# Reading an Interface One Change at a Time: A Three-Helix Minibinder on Ribose 5-Phosphate Isomerase B

The target is bacterial ribose 5-phosphate isomerase B, an enzyme that interconverts two five-carbon sugar phosphates.

Target sequence: MKIIIGSDHAGFDLKEEIKAFLETELGHEVEDVGVFNKDSADYPVMAQKVAGAITEEKFPFGILICGTGIGMSIAANRYKGVRAALCHNILTARLSRQHNDANILAMGGRIIGVSLAQEMVREFLTTSFEGGRHKRRIDQID

The binder is a 70-residue minibinder with three helices. Helix 1 includes positions 7 to 21, helix 2 includes positions 28 to 46, and helix 3 includes positions 60 to 62.

Starting binder sequence: QRLDPERDLRGNELQIELLRRSGMSPRLVIRTLELMKRVYERKRDRGRLPEQSEQIIRINDREIARYRRQ

Predicted complex (target, then binder):
């Protein structure tokens, strides 16, 4: 499937690892909106690009990485139809899909190790939304 | 692909600290630690940084045992 990914400078190293993982181990097509080096960058710019693509239904899922993930979650959730989940481990990545129908995974590139982040991404992309009472609840957000 | 064994070790230790502070039930903490451990078991079984993977597996097993005594 097609995945859109972005980071600021603090998330750059993890983003490159996740992009490679998505392409080579999971076999997905990746659209990378940057950044492309470690020069200081404003995380809302990349959040806008990823969230905008999700709002326009051009991609089923997005991934946003900054230092803690907090800023990416805040910025992306300003966009209608975006459900960006700030996740810290495999359990929260799974639950964000099962219960919240999250369409963007936000992660902290200074907090989460590469191996754990790779597994969080795999879980996020392969876990189905449960619907039912969870759908009735998320419909109240928009 | 970049491999950064120190980042995986630091990341795992931070996750344990977050779980200790979370107020989550011991059963949920144990489940989370088991999910984390399986990542490193798979990495070890593929021959990817086997000594570092074993170190992280042992750290997670020690933490699981700590919760089982509660």
């Amino acid at each position: 499937m097609k995945i859109i990914i972005g980071s600021d400078h603090a998330g750059f190293d993890l983003k490159e690892e996740i992009k490679a993982f998505l392409e080579t181990e999971l076999g997905h097509e990746v659209e990378d909106v940057g950044v492309f080096n470690k020069d200081s960058a404003d995380y809302p710019v990349m959040a806008q690009k990823v969230a905008g693509a999700i709002t326009e239904e051009k991609f089923p899922f997005g991934i946003l990485i900054c230092g803690t993930g907090i800023g990416m979650s805040i910025a992306a959730n300003r966009y209608k139809g975006v459900r960006a989940a700030l996740c810290h481990n495999i359990l929260t990545a799974r639950l964000s899909r099962q219960h919240n129908d999250a369409n963007i995974l936000a992660m902290g590139g200074r907090i989460i190790g590469v191996s754990l982040a790779q597994e969080m991404v795999r879980e996020f992309l392969t876990t189905s939304f449960e619907g039912g009472r969870h759908k009735r609840r998320i419909d109240q957000i928009d | 692909q970049r491999l950064d064994p120190e980042r995986d070790l630091r990341g795992n230790e931070l996750q344990i600290e977050l779980l200790r502070r979370s107020g989550m039930s011991p059963r949920l903490v144990i489940r989370t630690l088991e999910l984390m451990k399986r990542v490193y078991e798979r990495k070890r079984d593929r021959g990817r940084l086997p000594e570092q993977s074993e170190q992280i597996i042992r750290i997670n097993d020690r933490e699981i045992a700590r919760y089982r005594r509660q």

Modelled against the target, this starting design does not settle into a placement that can be trusted, so its contacts cannot be listed. Structures and verdicts alike are computed here; no affinity was measured.

Each variant below is compared with the parent sequence, meaning the best design so far. Try to guess each result from the chemistry before reading on.

## T32I + Y40S

Both changes fall in helix 2 of the binder. T32 is small and carries a hydroxyl; isoleucine is larger and purely greasy. Y40 is a large aromatic; serine is small and polar. The parent's placement is uncertain, so neither old residue has a known partner.

It seems that T32I + Y40S, when placed in the parent sequence, is unfavorable to binding, as far as the prediction goes. The parent stays as it was. The variant has no reliable placement either, so contacts cannot explain the result. Losing the aromatic ring at 40 may contribute, but the pair is not separated.

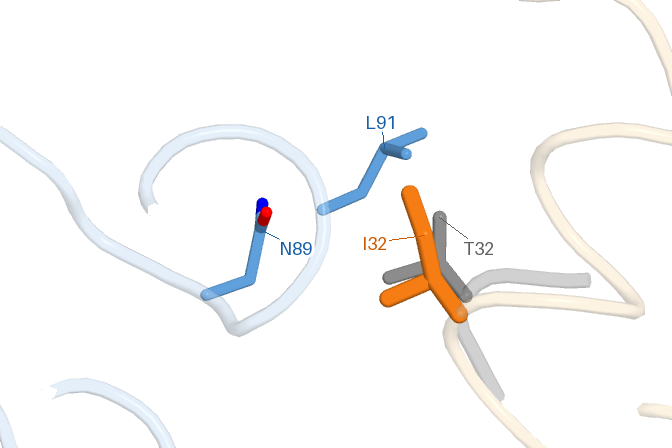
T32I in close-up, with the old side chain in gray, the new one in orange and the target's N89 and L91 in blue. In every panel, a dashed line is a polar contact in that particular model; the text follows the consensus of the predictions, so the two can differ.

## L14Y + V39S

L14 sits in helix 1 and V39 in helix 2, both greasy residues with no contacts that can be assigned in the parent. Tyrosine makes position 14 bulkier and adds a hydroxyl, while serine makes position 39 smaller and polar.

The binder bearing L14Y + V39S is predicted to stick to the target worse than the parent sequence, which is kept. No trustworthy contacts appear in the variant. One possible reason is that serine gives up greasy surface at 39, though L14Y could equally be at fault.

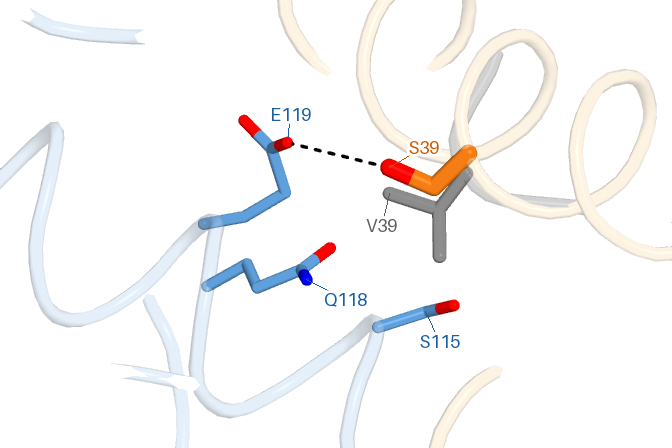
V39S in close-up, the old binder laid onto the new pose, with the target's S115, Q118 and E119.

## R2H + Q15L

R2 lies in the loop before helix 1, and Q15 lies within that helix. Histidine weakens the positive charge at 2; leucine replaces a polar amide at 15 with a greasy chain. What either old residue touches is still unknown.

R2H + Q15L in the binder: likely a poorer binder than the parent sequence, which carries on unchanged. The new side chains have no dependable contacts. Leucine cannot hydrogen-bond through its side chain as glutamine can, which may matter, but the model does not show it.

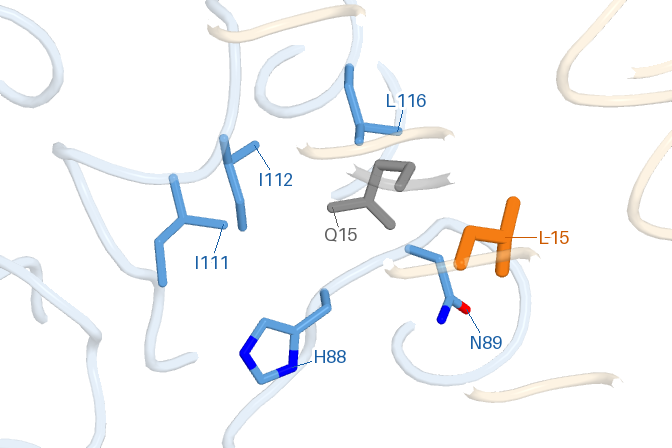
Q15L in close-up, with the target's H88, N89, I111, I112 and L116.

## R7F + L35F

R7 is a long, positively charged residue in helix 1, and L35 is a greasy one in helix 2. Both become phenylalanine, and neither has a partner that can be named in the parent.

The interaction made by the R7F + L35F variant is predicted to lose strength against the parent sequence, so neither change is kept. The placement remains unclear. The loss of positive charge at 7 is a plausible cause, and so is the extra bulk at 35.

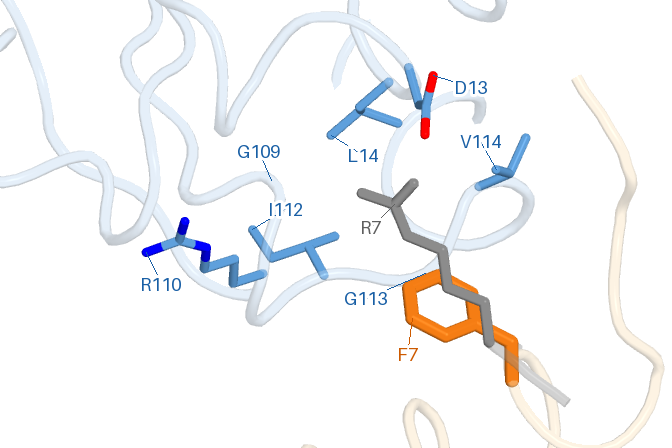
R7F in close-up, with the target's D13, L14, G109, R110, I112, G113 and V114.

## T32F

This variant makes one change, in helix 2 of the binder. T32, whose contacts are still unassigned, gives way to a large aromatic side chain.

It seems that T32F, when placed in the parent sequence, is unfavorable to binding by prediction, and T32 stays. Here the cost belongs to position 32 alone. No reliable contacts show why, but a large greasy side chain may not suit this spot, an idea that also fits the earlier T32I pair.

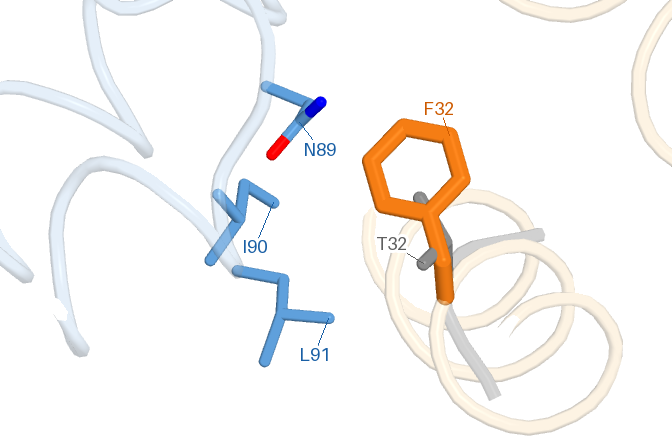
T32F in close-up, with the target's N89, I90 and L91.

## D8E + L18M

Both changes are in helix 1 and both are conservative. Glutamate keeps the negative charge of D8 on a longer side chain, and methionine keeps L18 greasy but more flexible. Neither old residue has an assigned contact.

The binder bearing D8E + L18M is predicted to stick to the target better than the parent sequence, and both changes are carried forward. The complex now has a placement clear enough to read. E8 hydrogen-bonds to the target's backbone at V114 and S115 and to the S115 side chain, while M18 rests against H88. The longer reach of glutamate may help, but the credit is shared between the two changes.

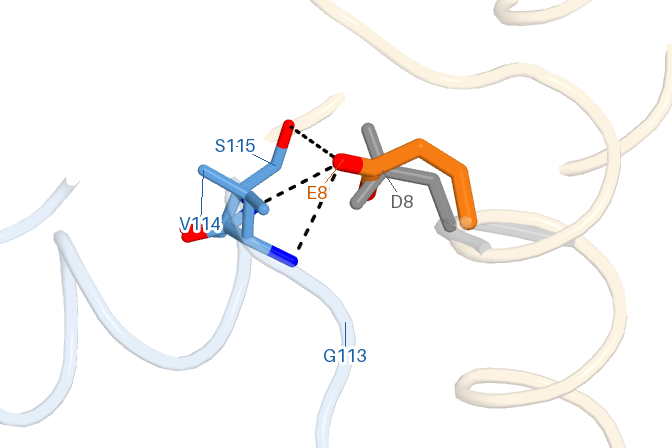
D8E in close-up, with the target's G113, V114 and S115.

## R7Y + M18L

In the parent, R7 hydrogen-bonds to the backbone of the target's G109, and M18 lies against H88. This variant puts an aromatic at 7 and returns position 18 to leucine.

R7Y + M18L in the binder: likely a poorer binder than the parent sequence, which keeps R7 and M18. The readable placement is gone, and with it both contacts. Tyrosine lacks arginine's positive charge, which may be part of the reason, though the return to leucine could also contribute.

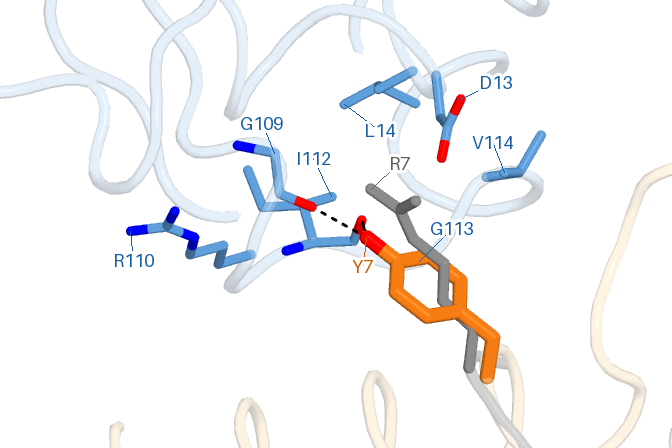
R7Y in close-up, with the target's D13, L14, G109, R110, I112, G113 and V114.

## R42F

R42, in helix 2, forms a salt bridge with the target's E119. Phenylalanine is also large, but it has no charge.

The interaction made by the R42F variant is predicted to lose a great deal of strength against the parent sequence, and R42 stays. No dependable contacts remain. As this is a single change, the loss belongs to position 42, and the likely reason is that phenylalanine cannot pair with the negative charge of E119.

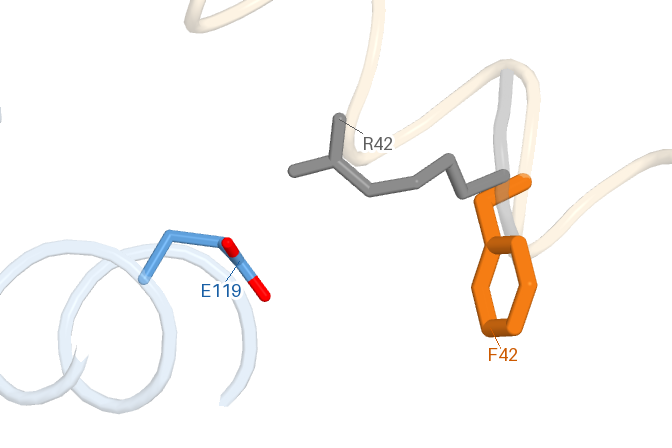
R42F in close-up, with the target's E119.

## L19H + Y40L

L19, in helix 1, makes only slight contact with the target's N89. Y40, in helix 2, rests against S115 and L116. The changes bring a polar ring to 19 and a greasy, non-aromatic chain to 40.

It seems that L19H + Y40L, when placed in the parent sequence, is strongly unfavorable to binding, according to the prediction. The parent is unchanged. The variant loses its clear placement. Y40 had the fuller contact, so losing its aromatic ring is a reasonable suspect, in line with the earlier Y40S pair, but L19H is not ruled out.

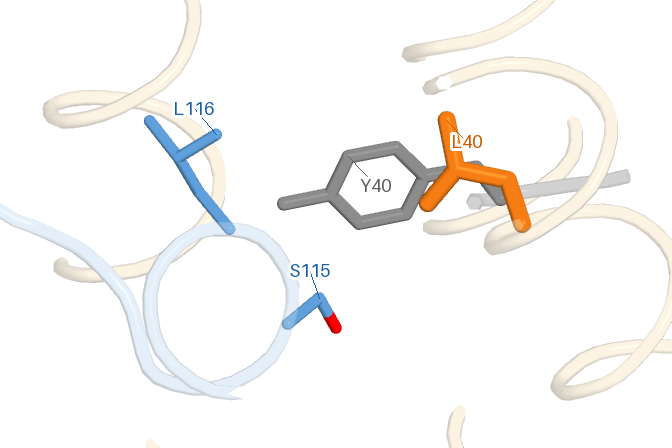
Y40L in close-up, with the target's S115 and L116.

## Q1S + R31L

Q1, at the start of the chain, lightly meets the target's E17. R31, in helix 2, sits near R94, so two positive charges face each other. Serine shortens position 1, and leucine removes the charge at 31.

The binder bearing Q1S + R31L is predicted to stick to the target better than the parent sequence, and both changes are carried forward. S1 still meets E17 lightly, L31 now grazes L91, and R7 gains a hydrogen bond to the backbone of I112. Relief of the repulsion between R31 and R94 is the likeliest reason, although the two changes were not tested apart.

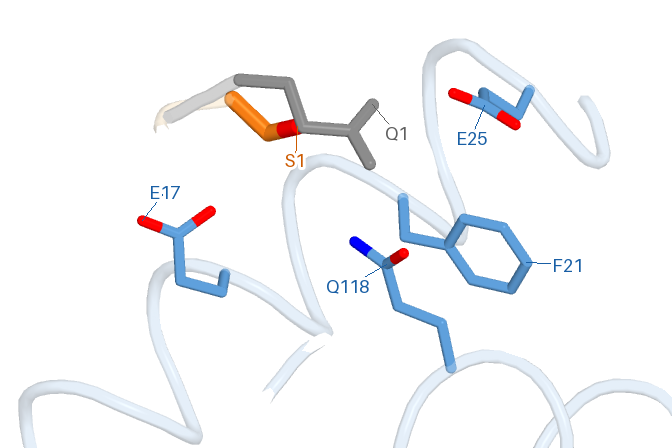
Q1S in close-up, with the target's E17, F21, E25 and Q118.

## R7K + E8K

R7 now hydrogen-bonds to the backbone of the target's G109 and I112. E8 does the same with the backbone and side chain of S115, and also lies against that residue. Lysine keeps the positive charge at 7 but reverses the charge at 8.

R7K + E8K in the binder: likely a much poorer binder than the parent sequence, which keeps both residues. None of these contacts survives in a placement that can be trusted. The charge reversal at 8 is the more drastic change and may weigh more, but the pair leaves the shares unknown.

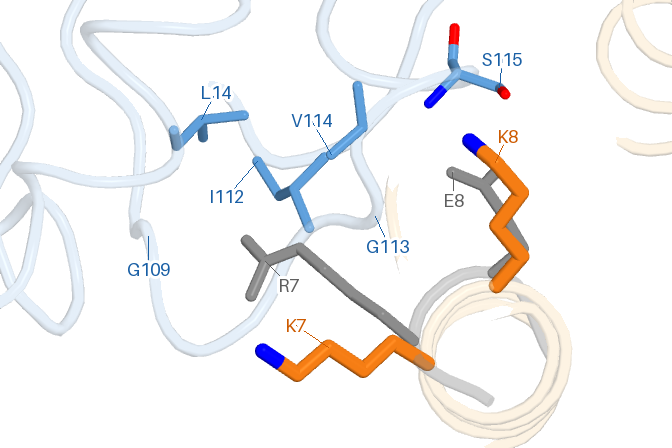
R7K and E8K in close-up, the variant laid onto the earlier design's pose, with the target's L14, G109, I112, G113, V114 and S115.

## L28Q + L35F

Both residues are in helix 2. L28 lightly meets the target's L91, while L35 sits against I90 and R94. Glutamine makes 28 polar; phenylalanine makes 35 bulkier and aromatic.

The interaction made by the L28Q + L35F variant is predicted to lose much of its strength against the parent sequence, and neither change is kept. The clear placement disappears. A polar side chain beside greasy L91 and added bulk at 35 are both plausible causes, and this pair cannot choose between them.

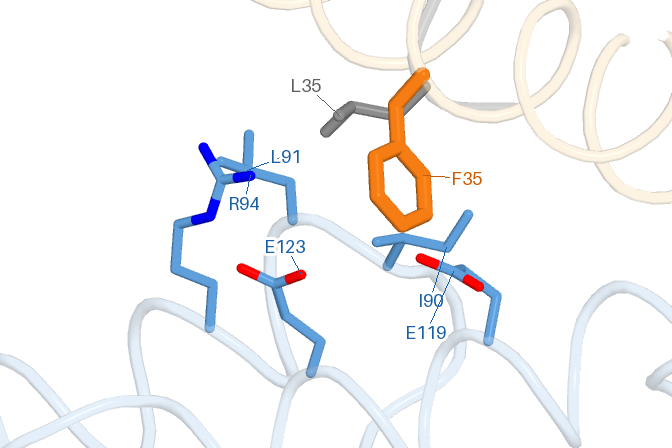
L35F in close-up, the variant laid onto the earlier design's pose, with the target's I90, L91, R94, E119 and E123.

## N60L

N60 is in helix 3 and has no lasting contact with the target. This single change turns a polar residue into a greasy one.

It seems that N60L, when placed in the parent sequence, is favorable to binding by prediction, and L60 is carried forward. The new leucine does not reach the target either, so the contacts do not explain the gain. An effect within the binder itself is possible, but nothing here shows it.

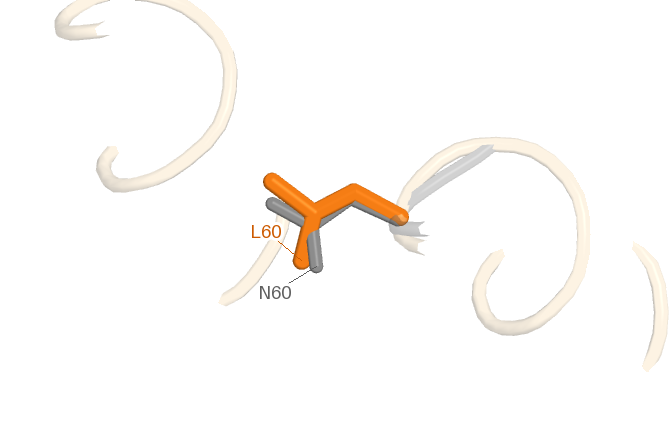
N60L in close-up, with no target residue near enough to be drawn.

## R7Y + L9R

Both changes are in helix 1. R7 hydrogen-bonds to the backbone of the target's G109 and I112, while L9 has no lasting contact. Tyrosine returns at 7, this time with an added positive charge at 9.

The binder bearing R7Y + L9R is predicted to stick to the target worse than the parent sequence, which stays in place. Y7 keeps a hydrogen bond to the backbone of G109 and settles against G113, but the one to I112 is gone. E8 also loses its bond to the backbone of V114, and R9 finds no partner. The lost hydrogen bonds may account for the drop.

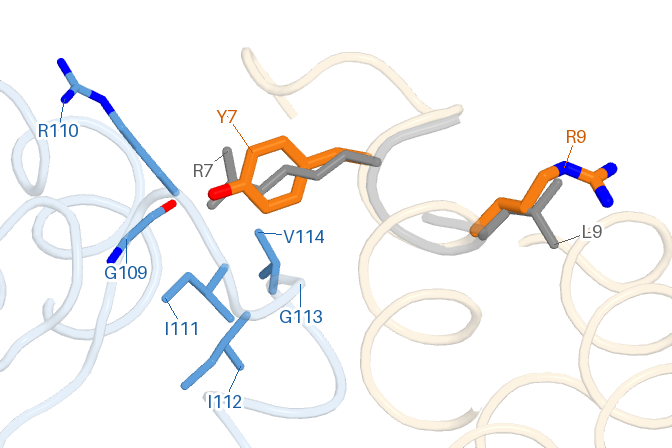
R7Y and L9R in close-up, with the target's G109, R110, I111, I112, G113 and V114.

## R7V

This variant changes position 7 alone. R7 still holds the backbone of the target's G109 and I112, and valine is short, greasy and uncharged.

R7V in the binder: likely a poorer binder than the parent sequence, so R7 remains. V7 has no lasting contact with the target. Its side chain cannot hydrogen-bond, which is the probable reason, and no second change clouds the result.

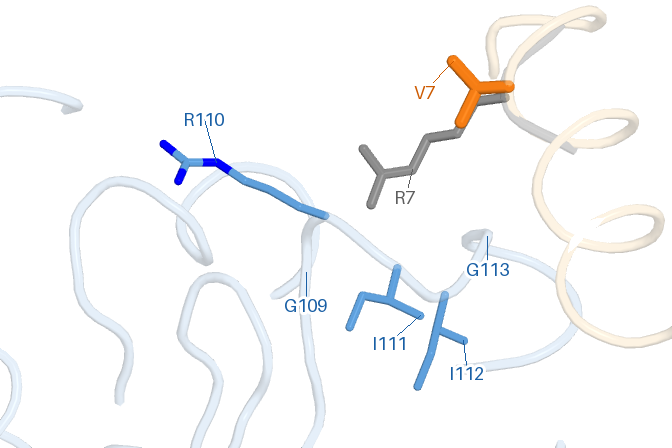
R7V in close-up, with the target's G109, R110, I111, I112 and G113.

## L14I + R21A

Both changes are in helix 1. L14 rests against the target's I111, while R21 has no lasting contact. Isoleucine keeps the size and greasiness of leucine in a different shape; alanine removes a long charged chain.

The interaction made by the L14I + R21A variant is predicted to gain strength over the parent sequence, and both changes are carried forward. I14 still rests against I111, and A21 touches nothing on the target. The listed contacts therefore do not explain the gain, nor do they show which change matters.

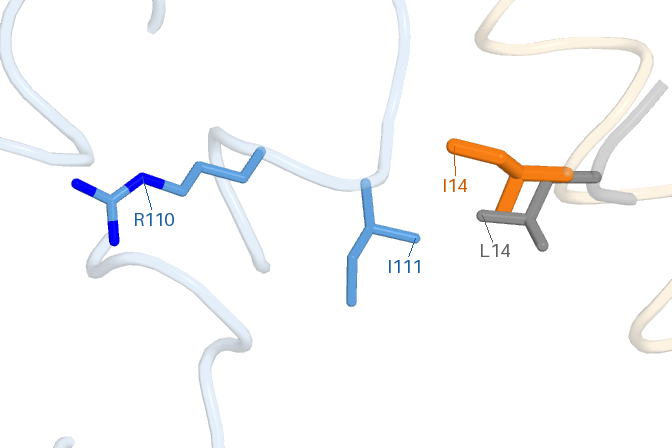
L14I in close-up, with the target's R110 and I111.

## R46A + R62E

R46 is in helix 2 and R62 in helix 3, and neither has a lasting contact with the target. Alanine removes one positive charge, and glutamate reverses the other.

It seems that R46A + R62E, when placed in the parent sequence, is inconsequential for binding, as predicted. The parent is kept. Neither new residue meets the target, which fits the flat result. L35 gains contact with L91, but without any visible benefit.

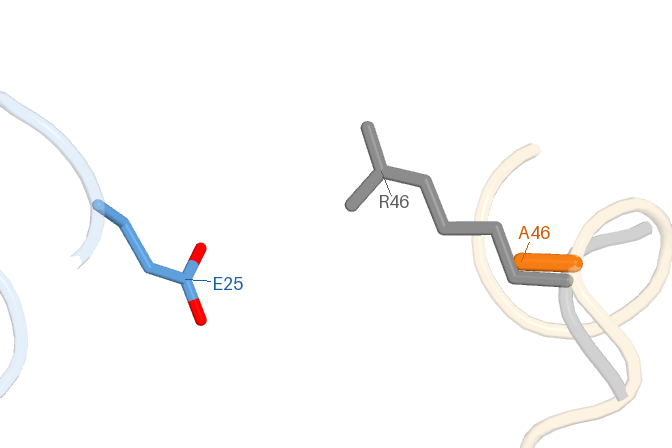
R46A in close-up, with the target's E25.

## The best design

The overall best is the parent left by L14I + R21A. It carries Q1S, D8E, L14I, L18M, R21A, R31L and N60L, and is predicted to bind far better than the start.

Final binder sequence: SRLDPERELRGNEIQIEMLRASGMSPRLVILTLELMKRVYERKRDRGRLPEQSEQIIRILDREIARYRRQ

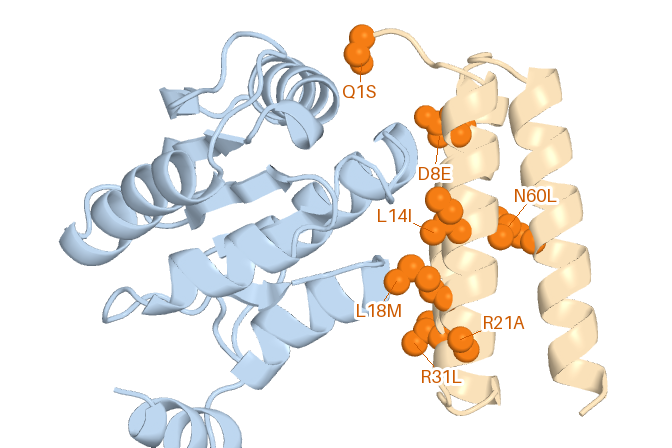
The whole final complex, with the target in pale blue, the binder in pale orange and the side chains that differ from the start as orange spheres.

## What this target wants from a binder

The predictions favor a binder that lays helices 1 and 2 on the target. In helix 1, position 7 wants arginine: every replacement tried there ranked worse, and valine did so alone. In the final model R7 hydrogen-bonds to the backbone of G109. Position 8 suits glutamate, which bonds to S115, though its gain came alongside L18M and its reversal to lysine alongside R7K. Position 14 wants a greasy residue against I111, and Q15 hydrogen-bonds to the backbone of H88, which M18 also touches.

In helix 2, position 42 has the clearest demand, a positive charge to meet E119. Nearby, V39 and Y40 rest against S115 and L116, and both replacements of the tyrosine came in poorer pairs. L28 and L35 cover the greasy patch around I90 and L91, where a polar residue or a bulkier ring looks risky but was never tested alone. T32 touches N89 and L91, and phenylalanine there is disfavored by itself.

The predictions also advise against placing positive charge near R94, though R31L was tested only with Q1S. Finally, N60L is a reminder that a change can help without touching the target, for reasons the contacts do not reveal.